The target is a bacterial nuclear transport factor 2 family protein.

Target sequence: MEQNEIIETSKNYPLAFKSMDVSLIDVFFAKNATKTGFMYNYESGSWMDISTVEITEIKNWVTDYNKSDIMPDSEAKVEILDQQDRIAVVKVEMDWAPNRKGCDYLFLVKEDTWLIDKILWQSIL

Starting binder sequence: MDEIERTFYIQALKRILTAAIKAKHNGKMKKKDLEEAADVLVELIRNIDSYTAEEIKEKIERFFEAAPNEDVRNEFKRVYLEVKEEYFPN

Predicted starting complex, target first:
């Protein structure tokens, strides 16, 4: 039951982007959640500087991310890396566009239910 | 309501929201119907402490009645019962 909830919570992260539905962010993310990571710029052939975005900006990206159907129909690969009573670490691998893979480490906290509190991620070349 | 019952309702509402979004993605719900459903579900989750168990149960039944078609309604009910079995087996 606990592991199933952690996995389902984690799957709703890429689902929110695929479906462009901010309500999934509203109910599956902690109030002050952040996403920090490294994006690769394929045009310049270089890594962008590390960036952190907060919940409001995450919702802005979700709103229209997949409007052109760029995300493949593949499912996210979700693996619990570690689990304690009140925190968990989950690895999510997903195709965000046909030639753009990402690896996201989700740090979950248990409040009333399990919520995503922090995402640390990078592009995968 | 007690803590286990409260957690059950929150989980049921969250899983129904996911099911609604999947239904829209698969063409079984229109975008407008999803927006209305999501507004109701998010409000119930956010204000769960404002309701007695009887009140939340009635609101969930009314939510099922408002489903846009029978296939979607049956899927929402199936998800609700699946969560209920997880929390209160038999």
């Amino acid at each position: 039951m606990e592991q199933n909830e952690i996995i389902e919570t984690s799957k709703n992260y890429p689902l929110a982007f695929k479906s462009m539905d901010v309500s999934l962010i509203d109910v599956f993310f902690a109030k002050n959640a952040t996403k920090t990571g490294f994006m690769y710029n394929y045009e310049s052939g270089s890594w962008m500087d590390i960036s952190t975005v907060e919940i409001t900006e995450i919702k802005n990206w979700v709103t229209d991310y997949n409007k052109s159907d760029i995300m493949p129909d593949s499912e996210a690969k979700v693996e619990i890396l570690d689990q304690q009573d009140r925190i968990a670490v989950v690895k999510v691998e997903m195709d965000w566009a046909p030639n753009r893979k990402g690896c996201d480490y989700l740090f979950l906290v248990k409040e009333d239910t399990w919520l995503i509190d922090k995402i640390l991620w990078q592009s995968i070349l | 309501m007690d803590e286990i019952e409260r957690t059950f309702y929150i989980q049921a509402l969250k899983r129904i929201l996911t099911a609604a979004i999947k239904a829209k993605h698969n063409g079984k719900m229109k975008k407008k119907d999803l927006e209305e459903a999501a507004d109701v579900l998010v409000e119930l989750i956010r204000n769960i402490d404002s309701y007695t168990a009887e009140e939340i149960k009635e609101k969930i039944e009314r939510f099922f009645e408002a489903a846009p078609n029978e296939d979607v309604r049956n899927e929402f009910k199936r998800v609700y019962l699946e969560v209920k079995e997880e929390y209160f087996p038999n």

All structures and binding effects described here are computed predictions, and none has been measured.

## Mutant 1: K14→M

K14, on binder helix 1, rests against target V27 and F28 and hydrogen-bonds to T113 and the V27 backbone. With methionine here, the mutant is expected to be a much weaker binder. No reliable bound arrangement emerges. Methionine has a similar reach but lacks the amino group, suggesting that the hydrogen bonds matter.

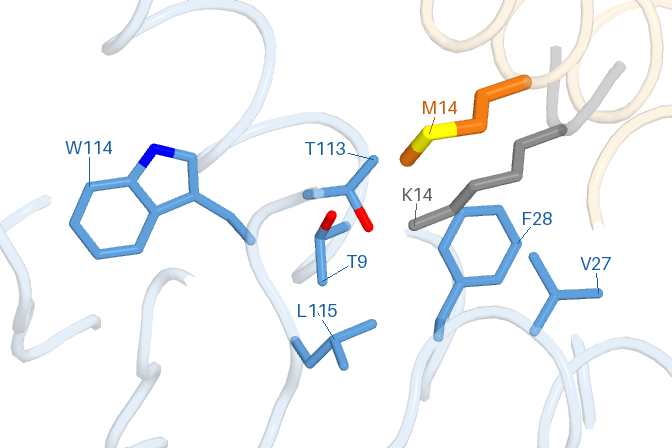
K14→M near target V27, F28 and T113, with the old side chain gray, the new one orange and target residues blue. Dashes in these pictures mark polar contacts in a single prediction; the description keeps to bonds found in a majority of the models.

## Mutant 2: K14→G

Glycine removes the side chain that reaches target V27, F28 and T113. The calculation strongly disfavors the mutation and cannot place the binder with confidence. Lost contacts are the likely cause, and glycine may also loosen the helix.

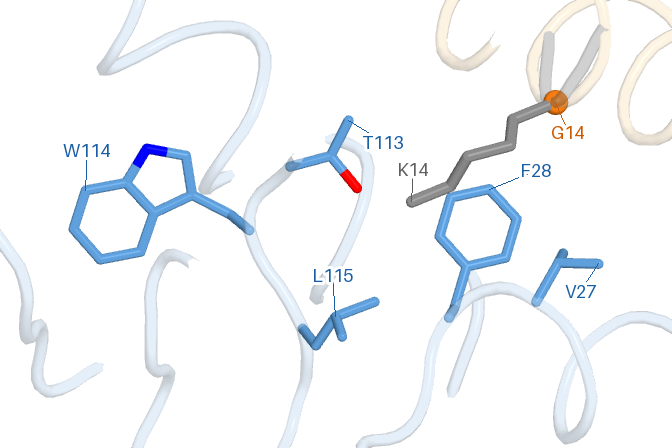
K14→G, overlaid on the baseline pose, near target V27, F28 and T113.

## Mutant 3: L17→M and K22→T

On binder helix 1, L17 lies against target S23, L24 and V27, while binder K22 touches target L15. The double mutant is a far poorer predicted binder, and its position on the target is uncertain. Either mutation could disturb nonpolar packing, but their effects cannot be separated.

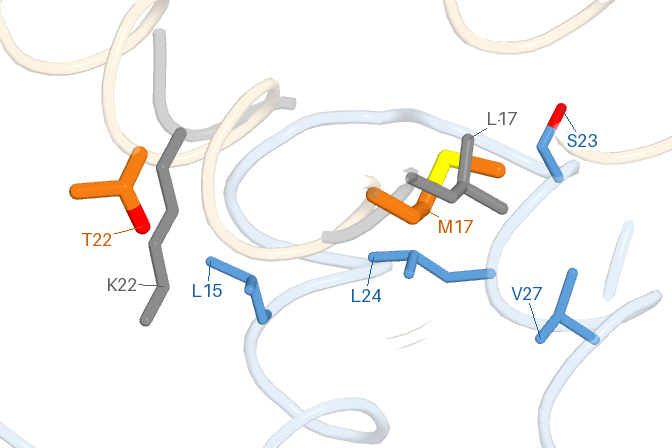
L17→M and K22→T with target L15, S23, L24 and V27.

## Mutant 4: Q11→R and I45→V

Binder Q11, on helix 1, touches target E5, and binder I45, on helix 2, touches target V27. The pair is computed to be favorable and becomes the baseline. R11 retains the E5 contact and forms a salt bridge with target E8, as binder R15 now does, while V45 still meets V27. Charge pairing may help, although neither mutation can be credited alone.

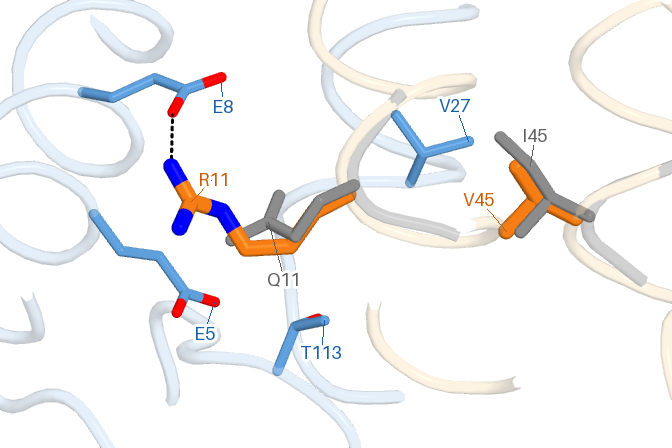
Q11→R and I45→V with target E5, E8 and V27.

## Mutant 5: V42→H

V42, on binder helix 2, sits against target S23. Histidine is computed to be highly unfavorable. It only grazes target S23 and V27. Binder L17 loses target S23 and L24, and binder K24 loses its hydrogen bond to the target S19 backbone. The larger ring probably displaces neighboring contacts, outweighing a new bond from binder E86 to target N4.

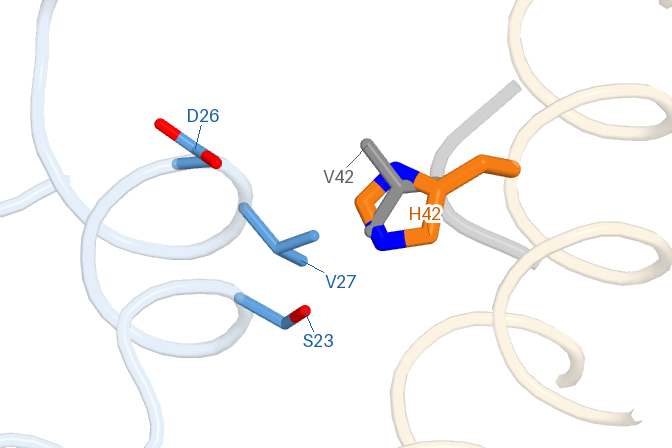
V42→H beside target S23, D26 and V27.

## Mutant 6: K14→L

Leucine replaces the binder lysine that bonds to target T113 and the V27 backbone. Predicted binding is much weaker, with no dependable pose. Together with methionine and glycine, this suggests that the site needs lysine's hydrogen-bonding tip, for which nonpolar bulk is no substitute.

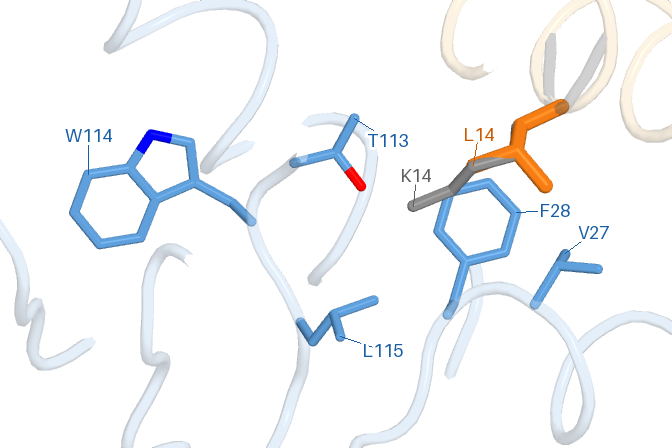
K14→L, overlaid on the baseline pose, near target V27, F28 and T113.

## Mutant 7: R46→P

R46, on binder helix 2, forms a salt bridge with target D26 but lies near the positive target K59. Proline is computed to be about neutral and is not retained. It makes no lasting contact, and binder V45 loses target V27. Relief of repulsion may offset the lost attraction.

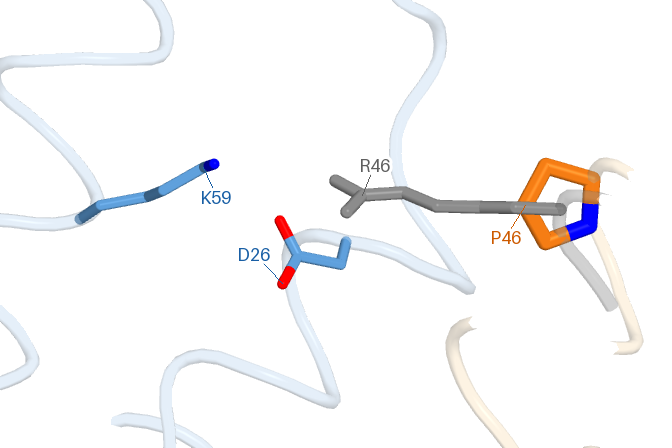
R46→P with target D26 and K59.

## Mutant 8: L34→H

L34, on binder helix 2, has only marginal contact with target D21. The histidine mutant is a poorer predicted binder. H34 gains a hydrogen bond to D21, but binder K24 loses its bond to the target S19 backbone, apparently an unprofitable exchange.

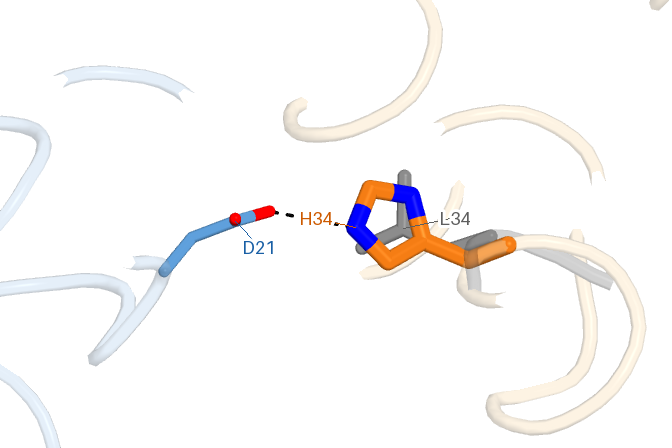
L34→H beside target D21.

## Mutant 9: I21→V

I21, on binder helix 1, nestles among target L15, D21 and L24. With valine, the mutant is expected to be a much stronger binder, and it becomes the baseline. V21 touches the same residues, so the contacts alone do not explain the gain. A side chain one carbon smaller may simply fit more comfortably.

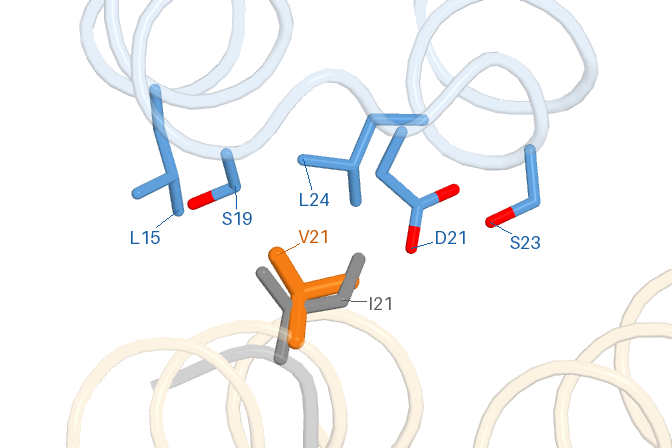
I21→V among target L15, D21 and L24.

## Mutant 10: R11→Y and R15→Y

Both binder arginines form salt bridges with target E8, and R11 also pairs with target E5 and touches T113. The calculation disfavors the double mutation. Y11 rests on target E5 and Y15 on target F28, but the salt bridges are gone. Two bulky, neutral rings probably suit this acidic patch poorly, though their separate effects are unknown.

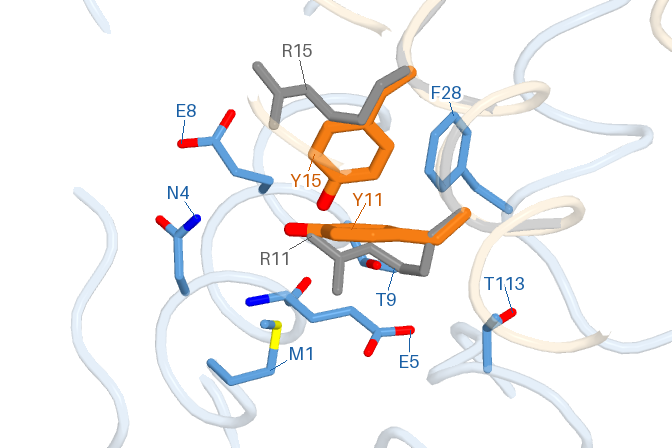
R11→Y and R15→Y near target E5, E8 and F28.

## Mutant 11: R46→D

This mutation reverses the charge of the binder residue paired with target D26. It is computed to be unfavorable. D46 finds no stable partner, and binder V42 and V45 both lose target V27. Since proline removes the salt bridge without a clear penalty, repulsion from D26 is a plausible cause.

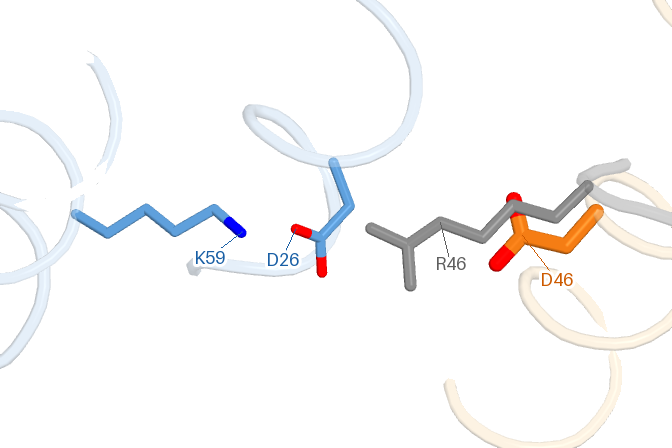
R46→D with target D26 and K59.

## Mutant 12: R15→S

R15, on binder helix 1, lies against target E8 and forms a salt bridge with it. Serine is favored by the calculation and joins the baseline. S15 hydrogen-bonds to E8 instead. With binder R11 already paired to that glutamate, a short polar group may serve better than a second long, flexible cation.

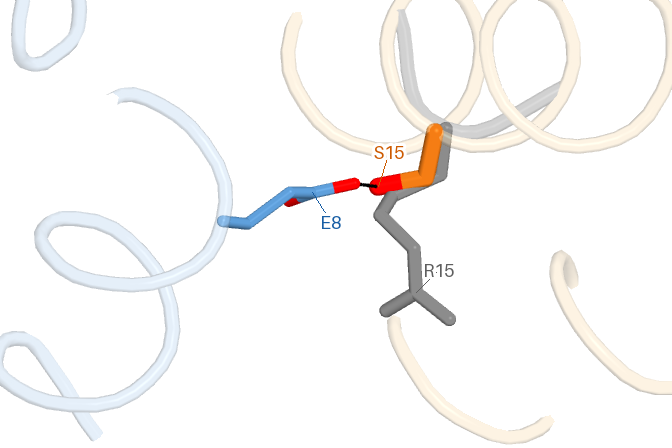
R15→S beside target E8.

## Mutant 13: T18→V

T18, on binder helix 1, touches and hydrogen-bonds to target N12. The valine mutant is expected to be a weaker binder. V18 contacts target F28 instead, and binder S15 loses its bond to target E8, although binder K24 gains a salt bridge with target D21. Valine resembles threonine in shape, which points to the missing hydroxyl.

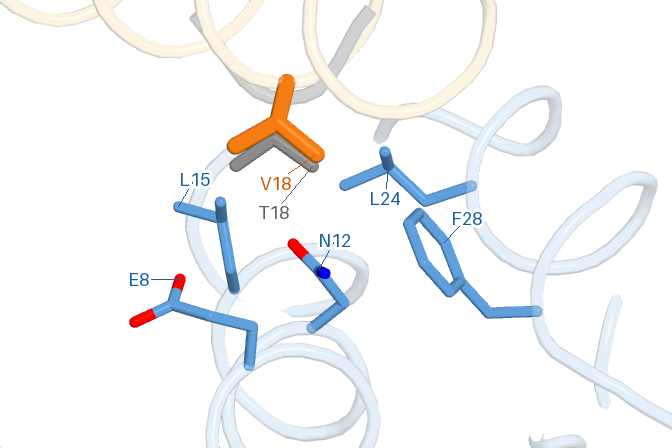
T18→V near target E8, N12 and F28.

## Mutant 14: T7→Y

T7, on binder helix 1, only brushes target D112 and T113. Tyrosine leaves predicted binding essentially unchanged, so the baseline stands. Y7 hydrogen-bonds to target E5 and lies against E5, K110 and T113. However, binder I10 loses target D112 and binder R11 loses target T113, so gains and losses may cancel.

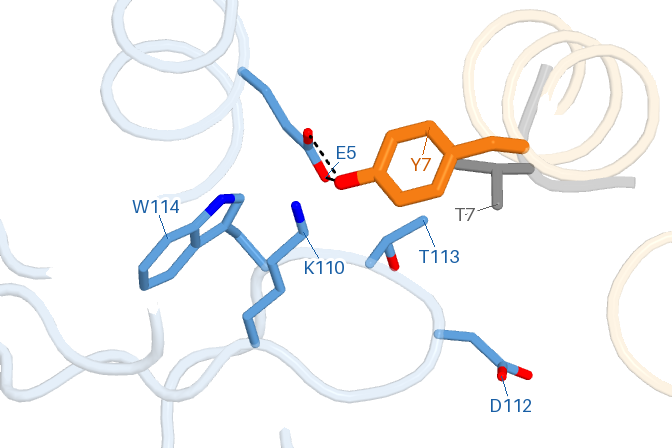
T7→Y near target E5, K110, D112 and T113.

## Mutant 15: V42→S

In the current baseline, binder V42 rests on target V27. Serine yields a poorer predicted binder. It scarcely reaches target S23 and V27, while binder V45 loses V27 and binder R46 loses target D26. Alongside the histidine result, this suggests that a compact nonpolar side chain helps seat helix 2.

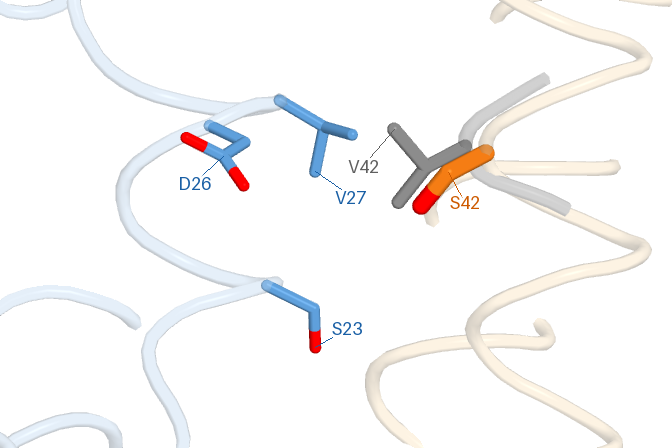
V42→S beside target S23, D26 and V27.

## Mutant 16: R11→Q

Binder R11, which forms salt bridges with target E5 and E8, returns to glutamine. The calculation shows no clear preference, and R11 stays. Q11 touches target E5 and T113 and hydrogen-bonds to E8. Binder K14, K24 and E86 gain polar contacts with the target's W114 backbone, D21 and N4, respectively, which may compensate. A charge at position 11 appears dispensable in this baseline.

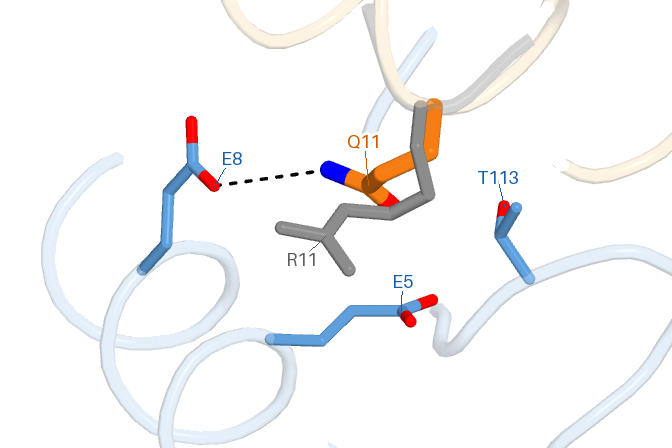
R11→Q with target E5, E8 and T113.

## Mutant 17: R46→K and A66→G

Binder R46 pairs with target D26, whereas A66, on binder helix 3, has no persistent target contact. The mutant is a comparable predicted binder and is not carried forward. K46 still touches D26, without the salt bridge or the close approach to target K59, and G66 gains no partner. Lost attraction and lost repulsion may again balance.

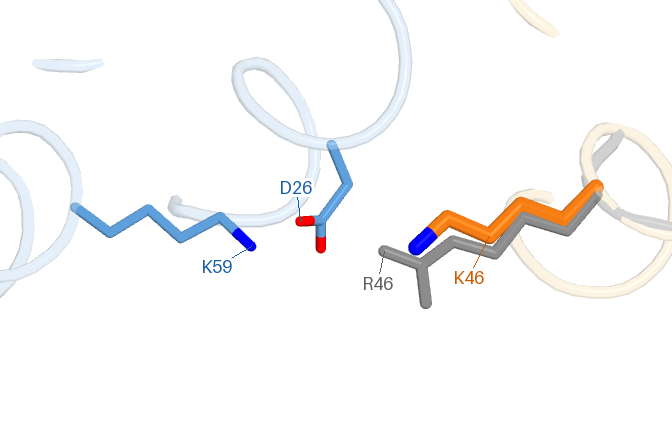
R46→K with target D26 and K59.

## Mutant 18: T18→V and A38→S

Binder T18 bonds to target N12, and A38, on binder helix 2, lightly touches target S23. Together the mutations are computed to be unfavorable. S38 hydrogen-bonds to S23, but V18 again trades N12 for target F28, and binder K24 loses its bond to the target S19 backbone. The serine apparently cannot offset T18→V, which is disfavored alone.

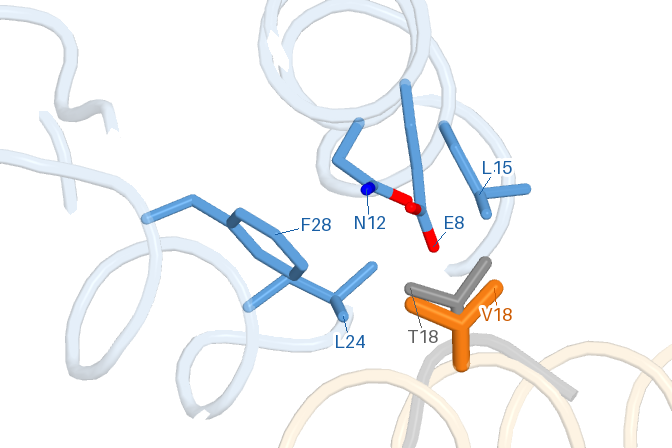
T18→V near target N12, L15 and F28.

## Mutant 19: R6→S and V21→L

On binder helix 1, R6 forms a salt bridge with target D112, and V21 contacts target L15, D21 and L24. The calculation strongly disfavors the pair. S6 has no lasting partner, and both L21 and binder K22 lose target L15. Crowding by leucine would agree with the preference for valine over isoleucine, but the lost salt bridge may also contribute.

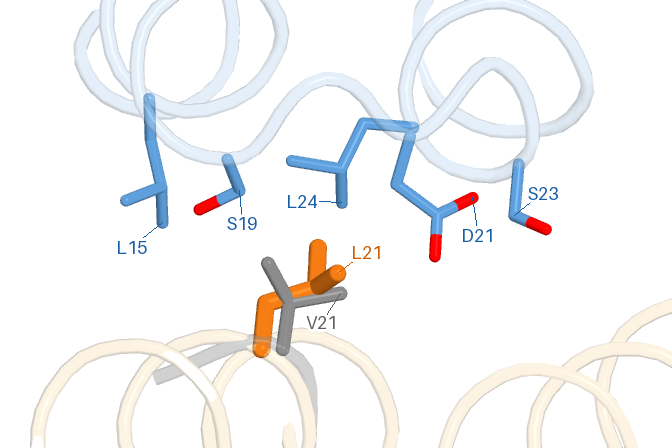
V21→L among target L15, D21 and L24.

## Final design and target preferences

The best design is mutant 12, which carries Q11→R, R15→S, I21→V and I45→V. It is expected to be a much stronger binder than the start, and its interface is modelled with confidence.

Final binder sequence: MDEIERTFYIRALKSILTAAVKAKHNGKMKKKDLEEAADVLVELVRNIDSYTAEEIKEKIERFFEAAPNEDVRNEFKRVYLEVKEEYFPN

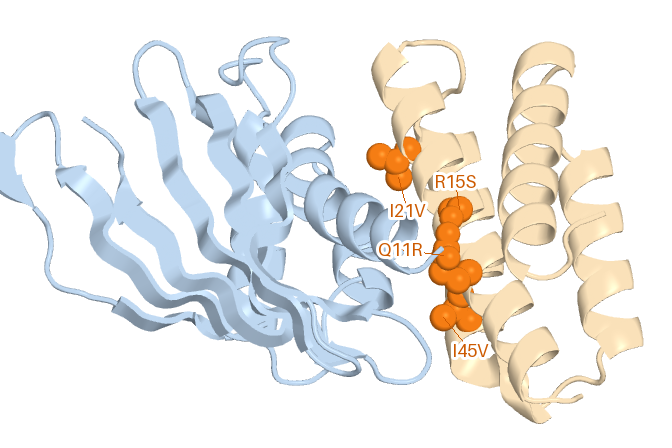
The final complex, with the target pale blue, the binder pale orange and side chains that differ from the start as orange spheres.

The predictions favor an interface carried mainly by binder helix 1. They prefer lysine at position 14, bonding to target T113 and the V27 backbone, threonine at 18 for target N12, and a compact valine at 21 against target L15 and L24. Facing the acidic target E5 and E8, they favor serine over arginine at 15 and accept arginine or glutamine at 11. Binder R6, L17 and K22 are reasonable to keep, although each is changed only in a double mutant.

On helix 2, the predictions favor valine at 42, near target V27, while position 46 tolerates several side chains but not aspartate. The changes they argue against are removing the amino group at 14 or the hydroxyl at 18, enlarging 21, placing histidine at 34 or 42 or serine at 42, and pairing tyrosines at 11 and 15. Added contacts bring no predicted gain in the mutants that sacrifice existing ones elsewhere.